# Shaping a nanobody against a Ferrovibrio PAS domain-containing protein

The target, a PAS domain-containing protein from Ferrovibrio sp., or possibly one domain of it: MIETTPERPRIQERPAPEDLLLQDLLAYWQSKIGPDGRLPSRSDIDPAERTHLLPYLFLIDVESGTGPQPAYRVRLLGTAQSVIYNGSFAGQTIDQMMGSKATLFRHAFDQVRLRRGPVGYAGKLIWWFGKEWIDFESIQMPLAGDGENVDMIIGAAVFSIMGRKWG

The starting binder, a nanobody (VHH): QVQLVESGGGLVQAGGSLRLSCAASGITFRPSLMAWYRQDPGKQRALVARITSLGSTDYDDSVKGRFTISRDNAKNTVHLQMNSLKPEDTAVYYCNAIPFFSTRHYWGQGTQVTVSS

Predicted starting complex, target first:
Amino acid sequence: MIETTPERPRIQERPAPEDLLLQDLLAYWQSKIGPDGRLPSRSDIDPAERTHLLPYLFLIDVESGTGPQPAYRVRLLGTAQSVIYNGSFAGQTIDQMMGSKATLFRHAFDQVRLRRGPVGYAGKLIWWFGKEWIDFESIQMPLAGDGENVDMIIGAAVFSIMGRKWG
Amino acid sequence: QVQLVESGGGLVQAGGSLRLSCAASGITFRPSLMAWYRQDPGKQRALVARITSLGSTDYDDSVKGRFTISRDNAKNTVHLQMNSLKPEDTAVYYCNAIPFFSTRHYWGQGTQVTVSS
Repeated sequence: MIETTPERPRIQERPAPEDLLLQDLLAYWQSKIGPDGRLPSRSDIDPAERTHLLPYLFLIDVESGTGPQPAYRVRLLGTAQSVIYNGSFAGQTIDQMMGSKATLFRHAFDQVRLRRGPVGYAGKLIWWFGKEWIDFESIQMPLAGDGENVDMIIGAAVFSIMGRKWG
Repeated sequence: QVQLVESGGGLVQAGGSLRLSCAASGITFRPSLMAWYRQDPGKQRALVARITSLGSTDYDDSVKGRFTISRDNAKNTVHLQMNSLKPEDTAVYYCNAIPFFSTRHYWGQGTQVTVSS
């Protein structure tokens, strides 16, 4: 549904990440893209090469399941995210984690999968009750075991309160 | 359109130095990655050095301590300072960039570096 007043949406897609940790993750992911544009696989990503990013990281499995669209399942949710969401959620789908707000995440992950490229957002944490004042910035990028068909999404999110980074 | 133009190659004696430069136009200088690759006759291009928008660098082991990559965001340029050159450093060197939120490598035309013994 298109908002009637879109000038200042609570969540905006960004053309480039402003946060330095997010820029580092994006550059790391891009370093694994082949010269012909082949997408990195999960095996090309070694968390030990970027341990300072681990608290902010998330990994999402893209599952072709039995349904008409893929399911998105949390494989890893870093500790900074776990603090914000008050839980780890590993093994759960985005629908199980987010309930009625799952559509926001499914839409974002669909964009990563369909574009086969990075997507970034910034705004307010409007999907989590009681924390809507928290600012966030996120990026998400595709992974593909065969270099083409997206089977996992790697990303990170950072949060701030009154302009001070949280987590 | 994105254009990458290399300069600074040439002939130098072993032990000498060269400074390669690459000017980027048609993209903002804030690409996520810029790099230098080399190509030997009959071989695939191989990474020599890489630098992120934040200045973080990676080097091939064979050039560590001898080559330094740097970038100047104000001038939209990337440089490779090549010191203590050896005959085995002889190759065509290519500038490379990947813009933010892109999967596409952009390449320059290449510049020849020849190190005589």

The site centres on a helical stretch of the target from Leu20 to Ser31. Around it lie target loops carrying Arg14 to Glu18, Ile33 to Pro35, Leu39 and Arg116 to Pro118, plus the strand residue Ile139. Numbering is sequential along each chain and follows no antibody scheme.

Every structure and binding effect described here is a computed prediction, not a measurement. Each candidate is made from the baseline, the best design so far, and compared with it. Mutations are always in the binder.

## CDR3 and CDR1 around the target helix

Problem: What happens when CDR3 takes the mutation Thr103 to Ile?

Solution: The candidate is superior by the score and becomes the baseline. Threonine rests against target Trp29 and Ile33, and isoleucine keeps both while reaching target Leu39. A longer side chain without a hydroxyl probably suits this nonpolar patch.

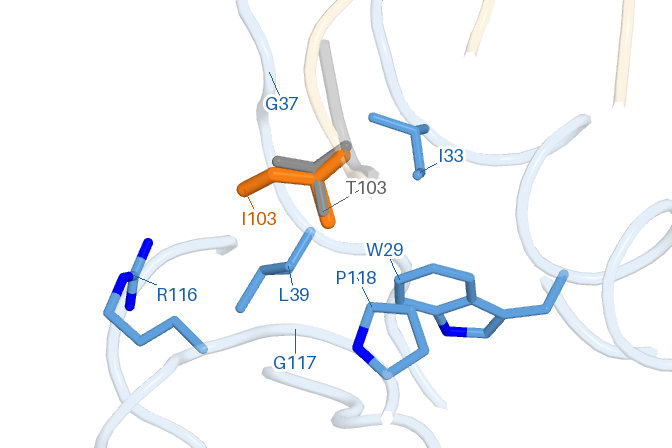
Thr103 to Ile, with the old side chain gray, the new one orange and target residues, including Trp29, Ile33 and Leu39, blue. Each close-up shows one of several predicted models, with close polar atoms joined by dashes; the text follows the consensus of the predictions, so the two can differ.

Problem: How does Ser32 to Ala, in CDR1, fare?

Solution: It is far inferior by the score, so serine stays. Ser32 hydrogen-bonds to target Gln30, whereas the alanine version cannot be placed reliably on the target. The hydroxyl may help seat CDR1 in this baseline, through that bond or by shaping the loop.

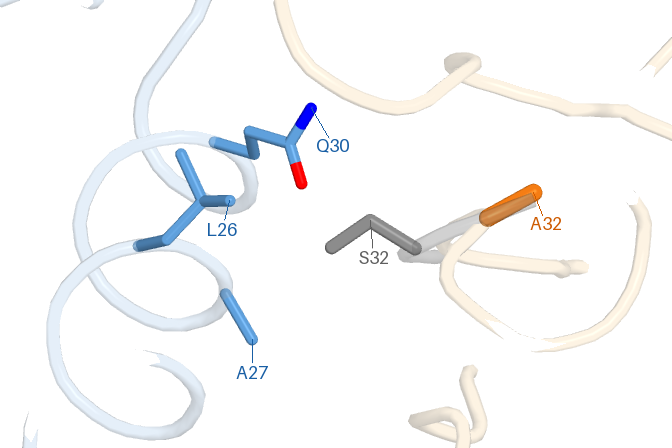
Ser32 to Ala beside target Leu26, Ala27 and Gln30.

Problem: What comes of pairing Pro31 to Arg in CDR1 with Ser53 to Met in CDR2?

Solution: By the score the pair is inferior, and it is dropped. Pro31 has no consistent contact, Arg31 only grazes target Ala16, and either residue at 53 just brushes target Gln23. Meanwhile binder Ser32 loses its bond to target Gln30, Leu54 leaves target Gln23, and Phe101 leaves target Gly120. The longer side chains seem to gain too little to offset these losses.

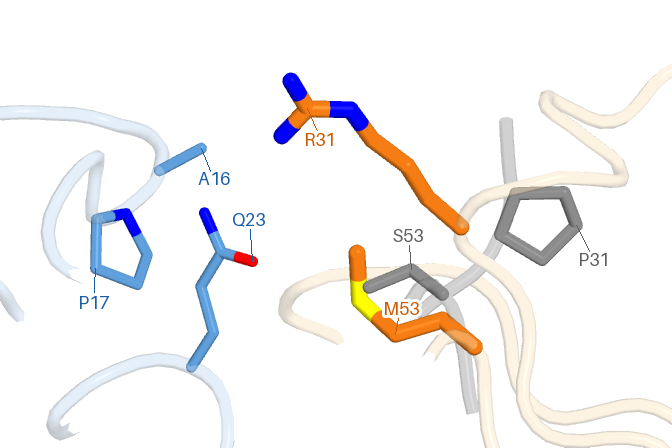
Ser53 to Met and Pro31 to Arg, with target Ala16, Pro17 and Gln23.

Problem: What does Pro31 to Arg do alone?

Solution: The result is far inferior by the score, and the baseline stands. Neither residue holds a steady contact, and again Ser32 loses target Gln30 and Phe101 loses target Gly120. Giving up a rigid proline may unsettle CDR1 when arginine finds no partner. By comparison, Met53 appears to soften the damage in the preceding pair.

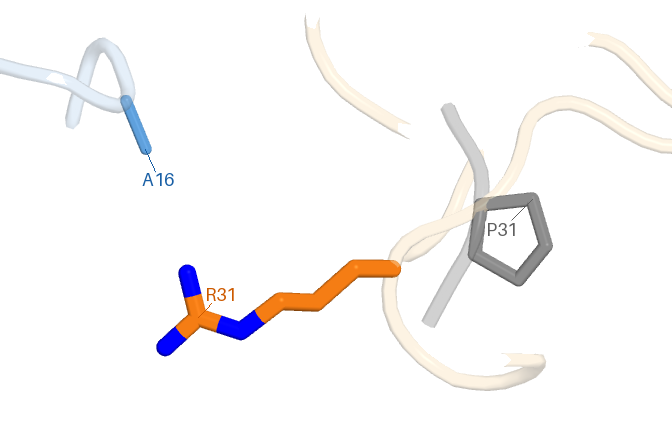
Pro31 to Arg near target Ala16.

## The proline-rich loop and the helix face

Problem: How does CDR3 respond to Phe100 to Ser with Phe101 to Leu?

Solution: This candidate is superior by the score, and both mutations carry forward. Phe100 lies against target Ala16, Pro17 and Leu26, of which serine keeps only Ala16. Leu101 retains target Pro15, Ala16, Pro17, Leu26 and Pro118, giving up Arg14, Val119 and Gly120. The shrinking contacts do not explain the gain. Perhaps one leucine fits this nonpolar surface more easily than adjacent aromatic rings, but neither mutation is tested alone.

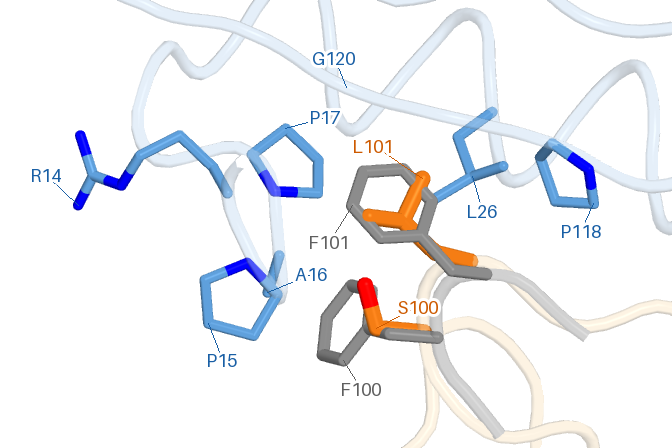
Phe101 to Leu and Phe100 to Ser among target residues including Pro15, Ala16, Pro17, Leu26 and Pro118.

Problem: What follows from changing all three CDRs, with Pro31 to Arg, Thr52 to Asn, Ser53 to Met and Ile103 to Val?

Solution: The combination is superior by the score and becomes the baseline. Unlike proline, Arg31 now meets target Ala16 and forms a salt bridge with target Glu18. Asn52 keeps threonine's contact with target Ala27, which Met53 also reaches, where serine only skims target Gln23. Val103 holds target Trp29 but lets go of Ile33.

Elsewhere, binder Phe29 loses target Pro15 and Ala16, and Ser32 loses its bond to target Gln30, which is evidently dispensable here. Finding an acidic partner may be what makes arginine acceptable, though no single mutation can take the credit.

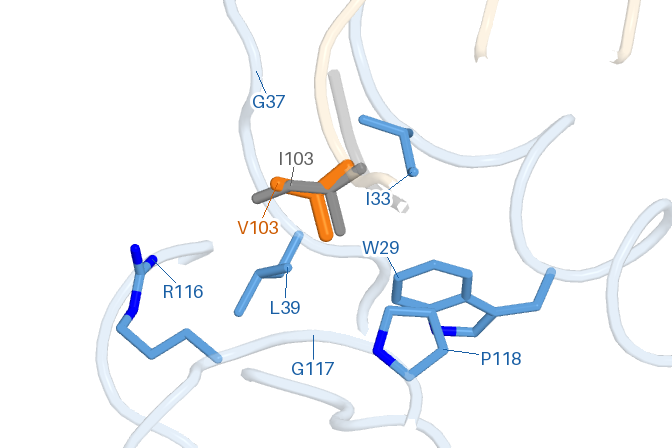
Ile103 to Val amid target residues including Trp29, Ile33 and Leu39.

Problem: What is the effect of Arg50 to Pro in CDR2 plus Ser100 to Phe in CDR3?

Solution: By the score it is far inferior, and neither is kept. In the baseline, Arg50 leans on target Ser31, while Ser100 lightly touches target Pro15, Ala16, Pro17, Leu26 and Gln30. The candidate has no dependable pose. Proline could distort the backbone at the base of CDR2, and since earlier baselines accommodate Phe100, the ring cannot simply be blamed.

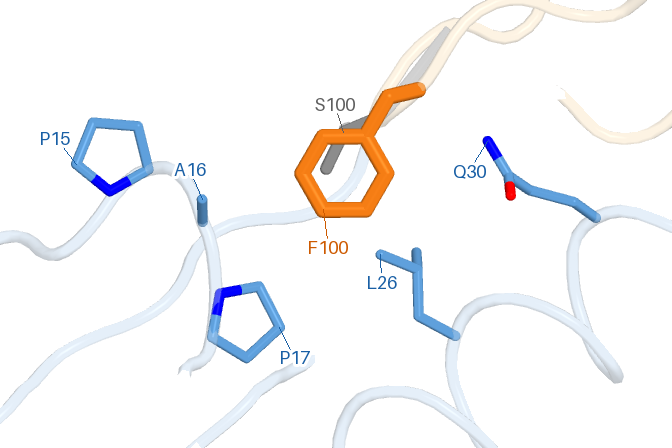
Ser100 to Phe with target Pro15, Ala16, Pro17, Leu26 and Gln30.

Problem: Where does Leu33 to Lys, in CDR1, leave the design?

Solution: It is far inferior by the score, so leucine remains. Binder Leu33 sits against target Gln30 and Ser31, but with lysine the placement becomes uncertain. A likely reason is the cost of burying a charge against the helix with no opposite charge to pair with.

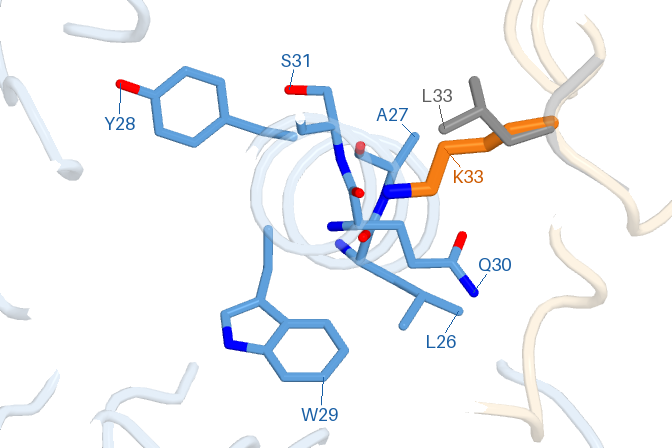
Leu33 to Lys, laid onto the baseline's pose, with target Leu26 through Ser31.

Problem: How do Pro99 to Lys and Ser100 to Leu work out together in CDR3?

Solution: They prove far inferior by the score and are discarded. The baseline has a hydrogen bond from the Pro99 backbone to target Gln30, next to the glancing contacts of Ser100, while the candidate yields no trustworthy arrangement. Proline's ring may hold CDR3 in a useful shape, although added bulk at 100 could also matter.

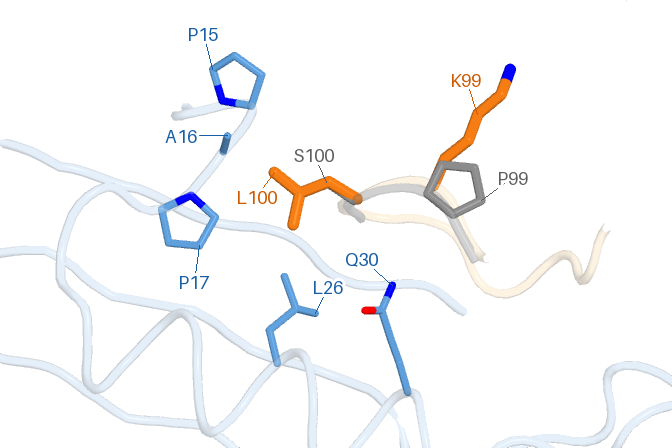
Ser100 to Leu and Pro99 to Lys near target Pro15, Ala16, Pro17, Leu26 and Gln30.

Problem: What if CDR2 takes Asn52 to Ile and Met53 to Val?

Solution: The candidate is far inferior by the score, leaving the baseline in place. Ile52 touches target Ala27 just as asparagine does, but Val53 loses that residue and merely brushes target Gln23. Valine may lack methionine's reach, or neighbouring branched side chains may strain the loop.

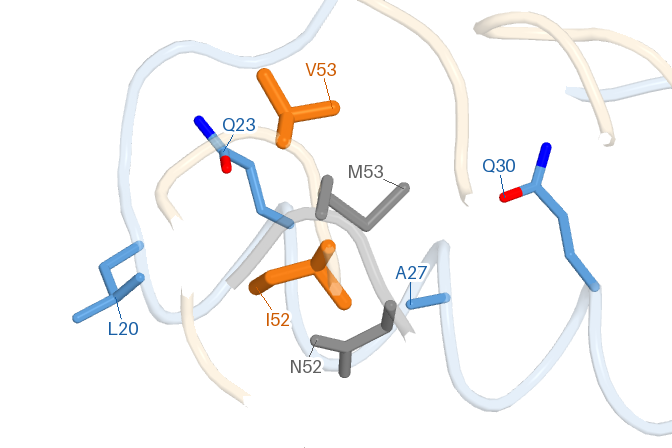
Asn52 to Ile and Met53 to Val facing target Leu20, Gln23, Ala27 and Gln30.

Problem: What about Arg31 to Lys in CDR1 with Leu54 to Val in CDR2?

Solution: Far inferior by the score, this pair is set aside. Lys31 keeps target Ala16 but lacks the salt bridge to target Glu18. Val54 trades leucine's contacts with target Gln23 and Asp24 for Leu20, and binder Met53 gains target Leu26. Both mutations preserve chemical class, which suggests that shape and reach matter at one or both positions.

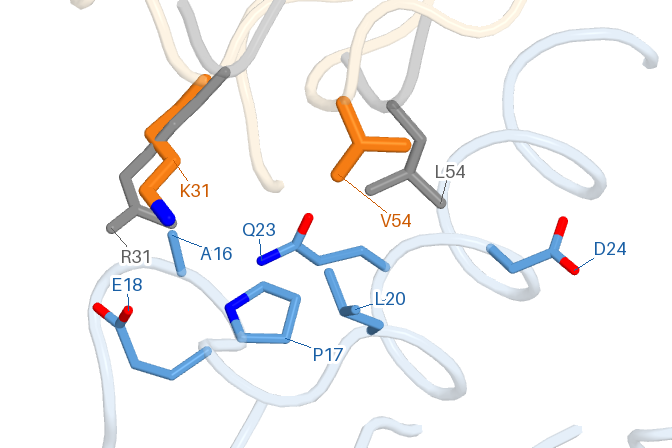
Arg31 to Lys and Leu54 to Val, with target residues including Ala16, Glu18, Leu20, Gln23 and Asp24.

Problem: How does the binder take Leu33 to Asn, Leu54 to Tyr, Ser100 to Tyr and Leu101 to Ser, spread across its CDRs?

Solution: The set is far inferior by the score and is not adopted. In the baseline, Leu33 covers target Gln30 and Ser31, Leu54 covers target Gln23 and Asp24, and Leu101 covers target Pro15, Ala16, Leu26 and Pro118, with Ser100 contributing little contact. No reliable complex emerges for the candidate. Loss of leucine packing is a plausible cause, as is crowding by the tyrosines.

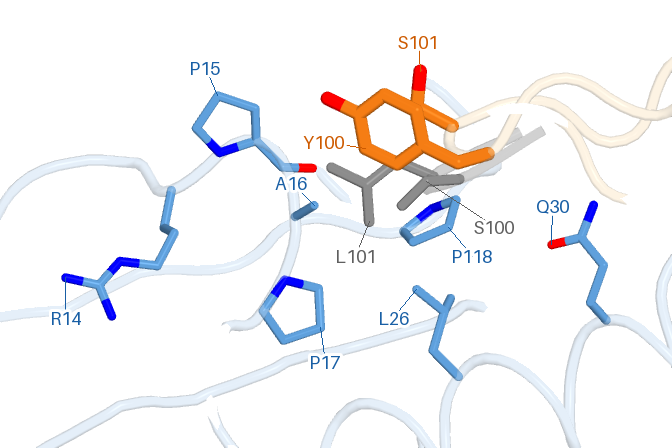
Leu101 to Ser and Ser100 to Tyr beside target residues including Pro15, Ala16, Leu26 and Pro118.

Problem: What results from Arg31 to Lys and Leu33 to Tyr in CDR1, Asn52 to Ile in CDR2 and Ser100 to Ile in CDR3?

Solution: By the score the candidate is far inferior, and the baseline holds. The mutations replace the residues facing target Ala16, Glu18, Ala27, Gln30 and Ser31, and the new pose is too uncertain to interpret. Larger side chains at 33 and 100 might crowd the helix, but the effects cannot be separated.

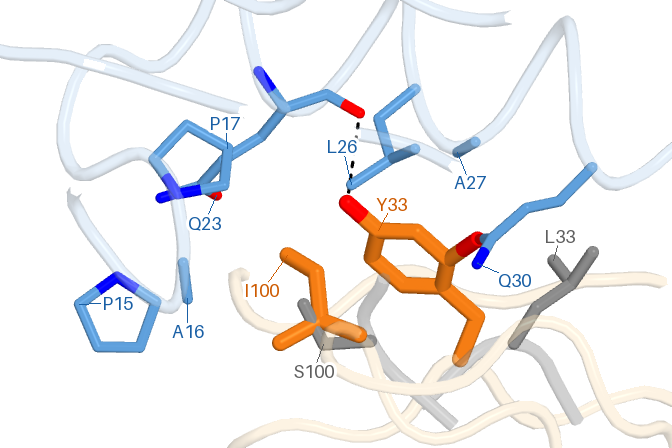
Leu33 to Tyr and Ser100 to Ile, with target residues including Ala16, Leu26, Ala27 and Gln30.

## The CDR3 backbone and the rim of the interface

Problem: What does Pro99 to Arg do in CDR3?

Solution: It is far inferior by the score, and proline is retained. Both residues hydrogen-bond to target Gln30 through the backbone, so the contacts do not account for the drop. Together with the lysine candidate, this suggests that proline's rigidity matters, or that a long, positive side chain is unwelcome here.

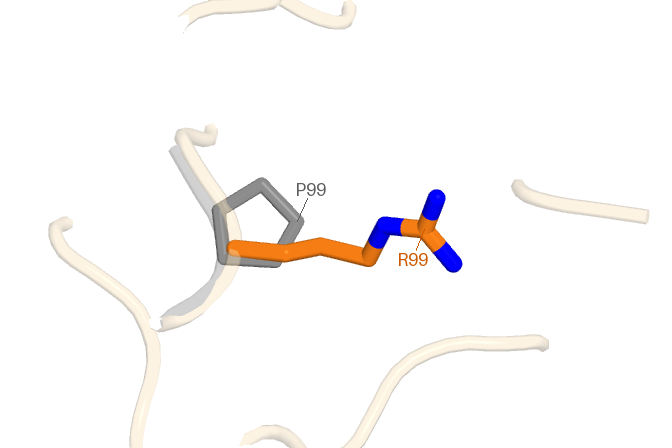
Pro99 to Arg, with no target residue close enough to draw.

Problem: How do Thr28 to Asp in CDR1 and Asp58 to Glu in CDR2 compare with the baseline?

Solution: They are superior by the score, and both are carried forward. Neither position touches the target steadily before or after, so contacts offer no explanation. The added negative charge or a shift in loop shape could act indirectly.

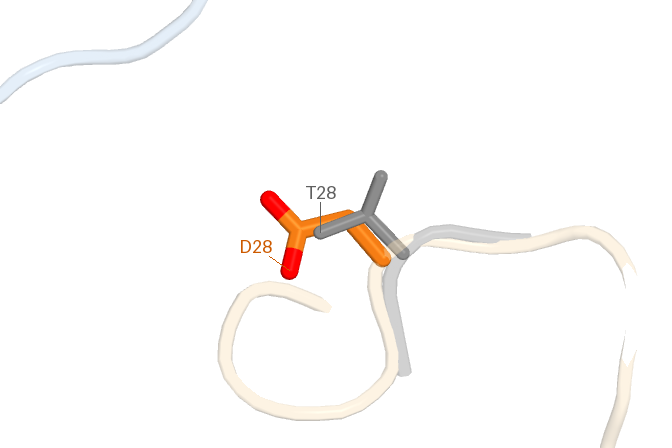
Thr28 to Asp, with no target residue near enough to show.

Problem: What difference does Arg30 to Ser make in CDR1?

Solution: The candidate is about level by the score, so the baseline keeps arginine. Neither side chain has a lasting target contact, which may explain the tolerance. Binder Val103, which touches target Ile33 again in this baseline, loses that contact at no clear cost.

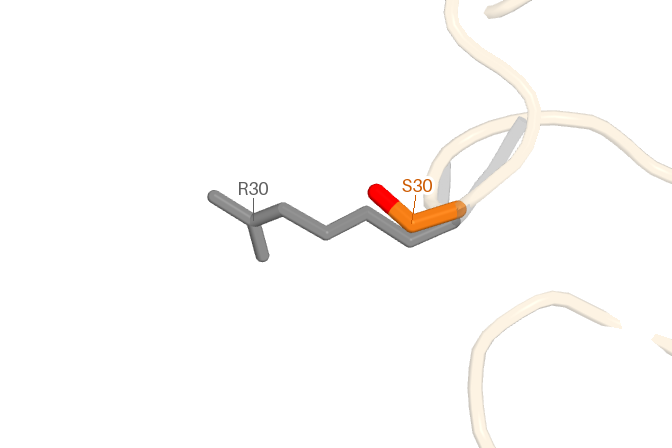
Arg30 to Ser, with no target residue within drawing range.

## The interface as a whole

The best design overall is the candidate that adds Thr28 to Asp and Asp58 to Glu: QVQLVESGGGLVQAGGSLRLSCAASGIDFRRSLMAWYRQDPGKQRALVARINMLGSTEYDDSVKGRFTISRDNAKNTVHLQMNSLKPEDTAVYYCNAIPSLSVRHYWGQGTQVTVSS

It also carries Pro31 to Arg, Thr52 to Asn, Ser53 to Met, Phe100 to Ser, Phe101 to Leu and Thr103 to Val. By the score it is far superior to the start, and its interface is predicted with confidence.

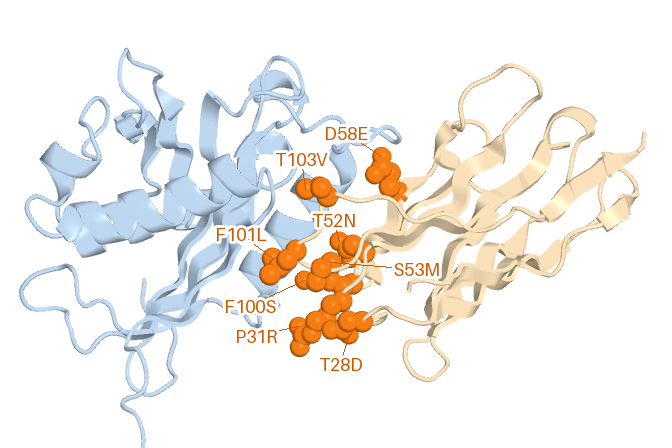
The final complex, with the target pale blue, the binder pale orange and side chains that differ from the start as orange spheres.

The predictions favor a CDR3 with medium-sized aliphatic side chains on the target's nonpolar patches. Leu101 covers target Pro15 to Pro17, Leu26, Pro118 and Ile139, with a small serine beside it at 100, and Val or Ile at 103 meets target Trp29 and Ile33. Hydrogen bonds complete the fit, from the backbones of Pro99 and Ser102 to target Gln30, and from His105 to the backbone of target Ile33 and Gly34.

Along the helix, they favor binder Leu33 and Ile98 on target Gln30, Arg50 on target Ser31, Asn52 and Met53 on target Ala27, and Leu54 on target Gln23 and Asp24. Several of these are never varied alone, and some not at all. Arg31 is favored only in combination, and its salt bridge is not among the final design's contacts.

The predictions most clearly disfavor alanine at binder position 32, lysine at 33, arginine at 99, and arginine at 31 without accompanying changes. Proline at 50, branched residues at 52 and 53 together, replacements for Leu54, renewed bulk at 100 and serine at 101 also look risky, though that evidence comes only from combined mutations.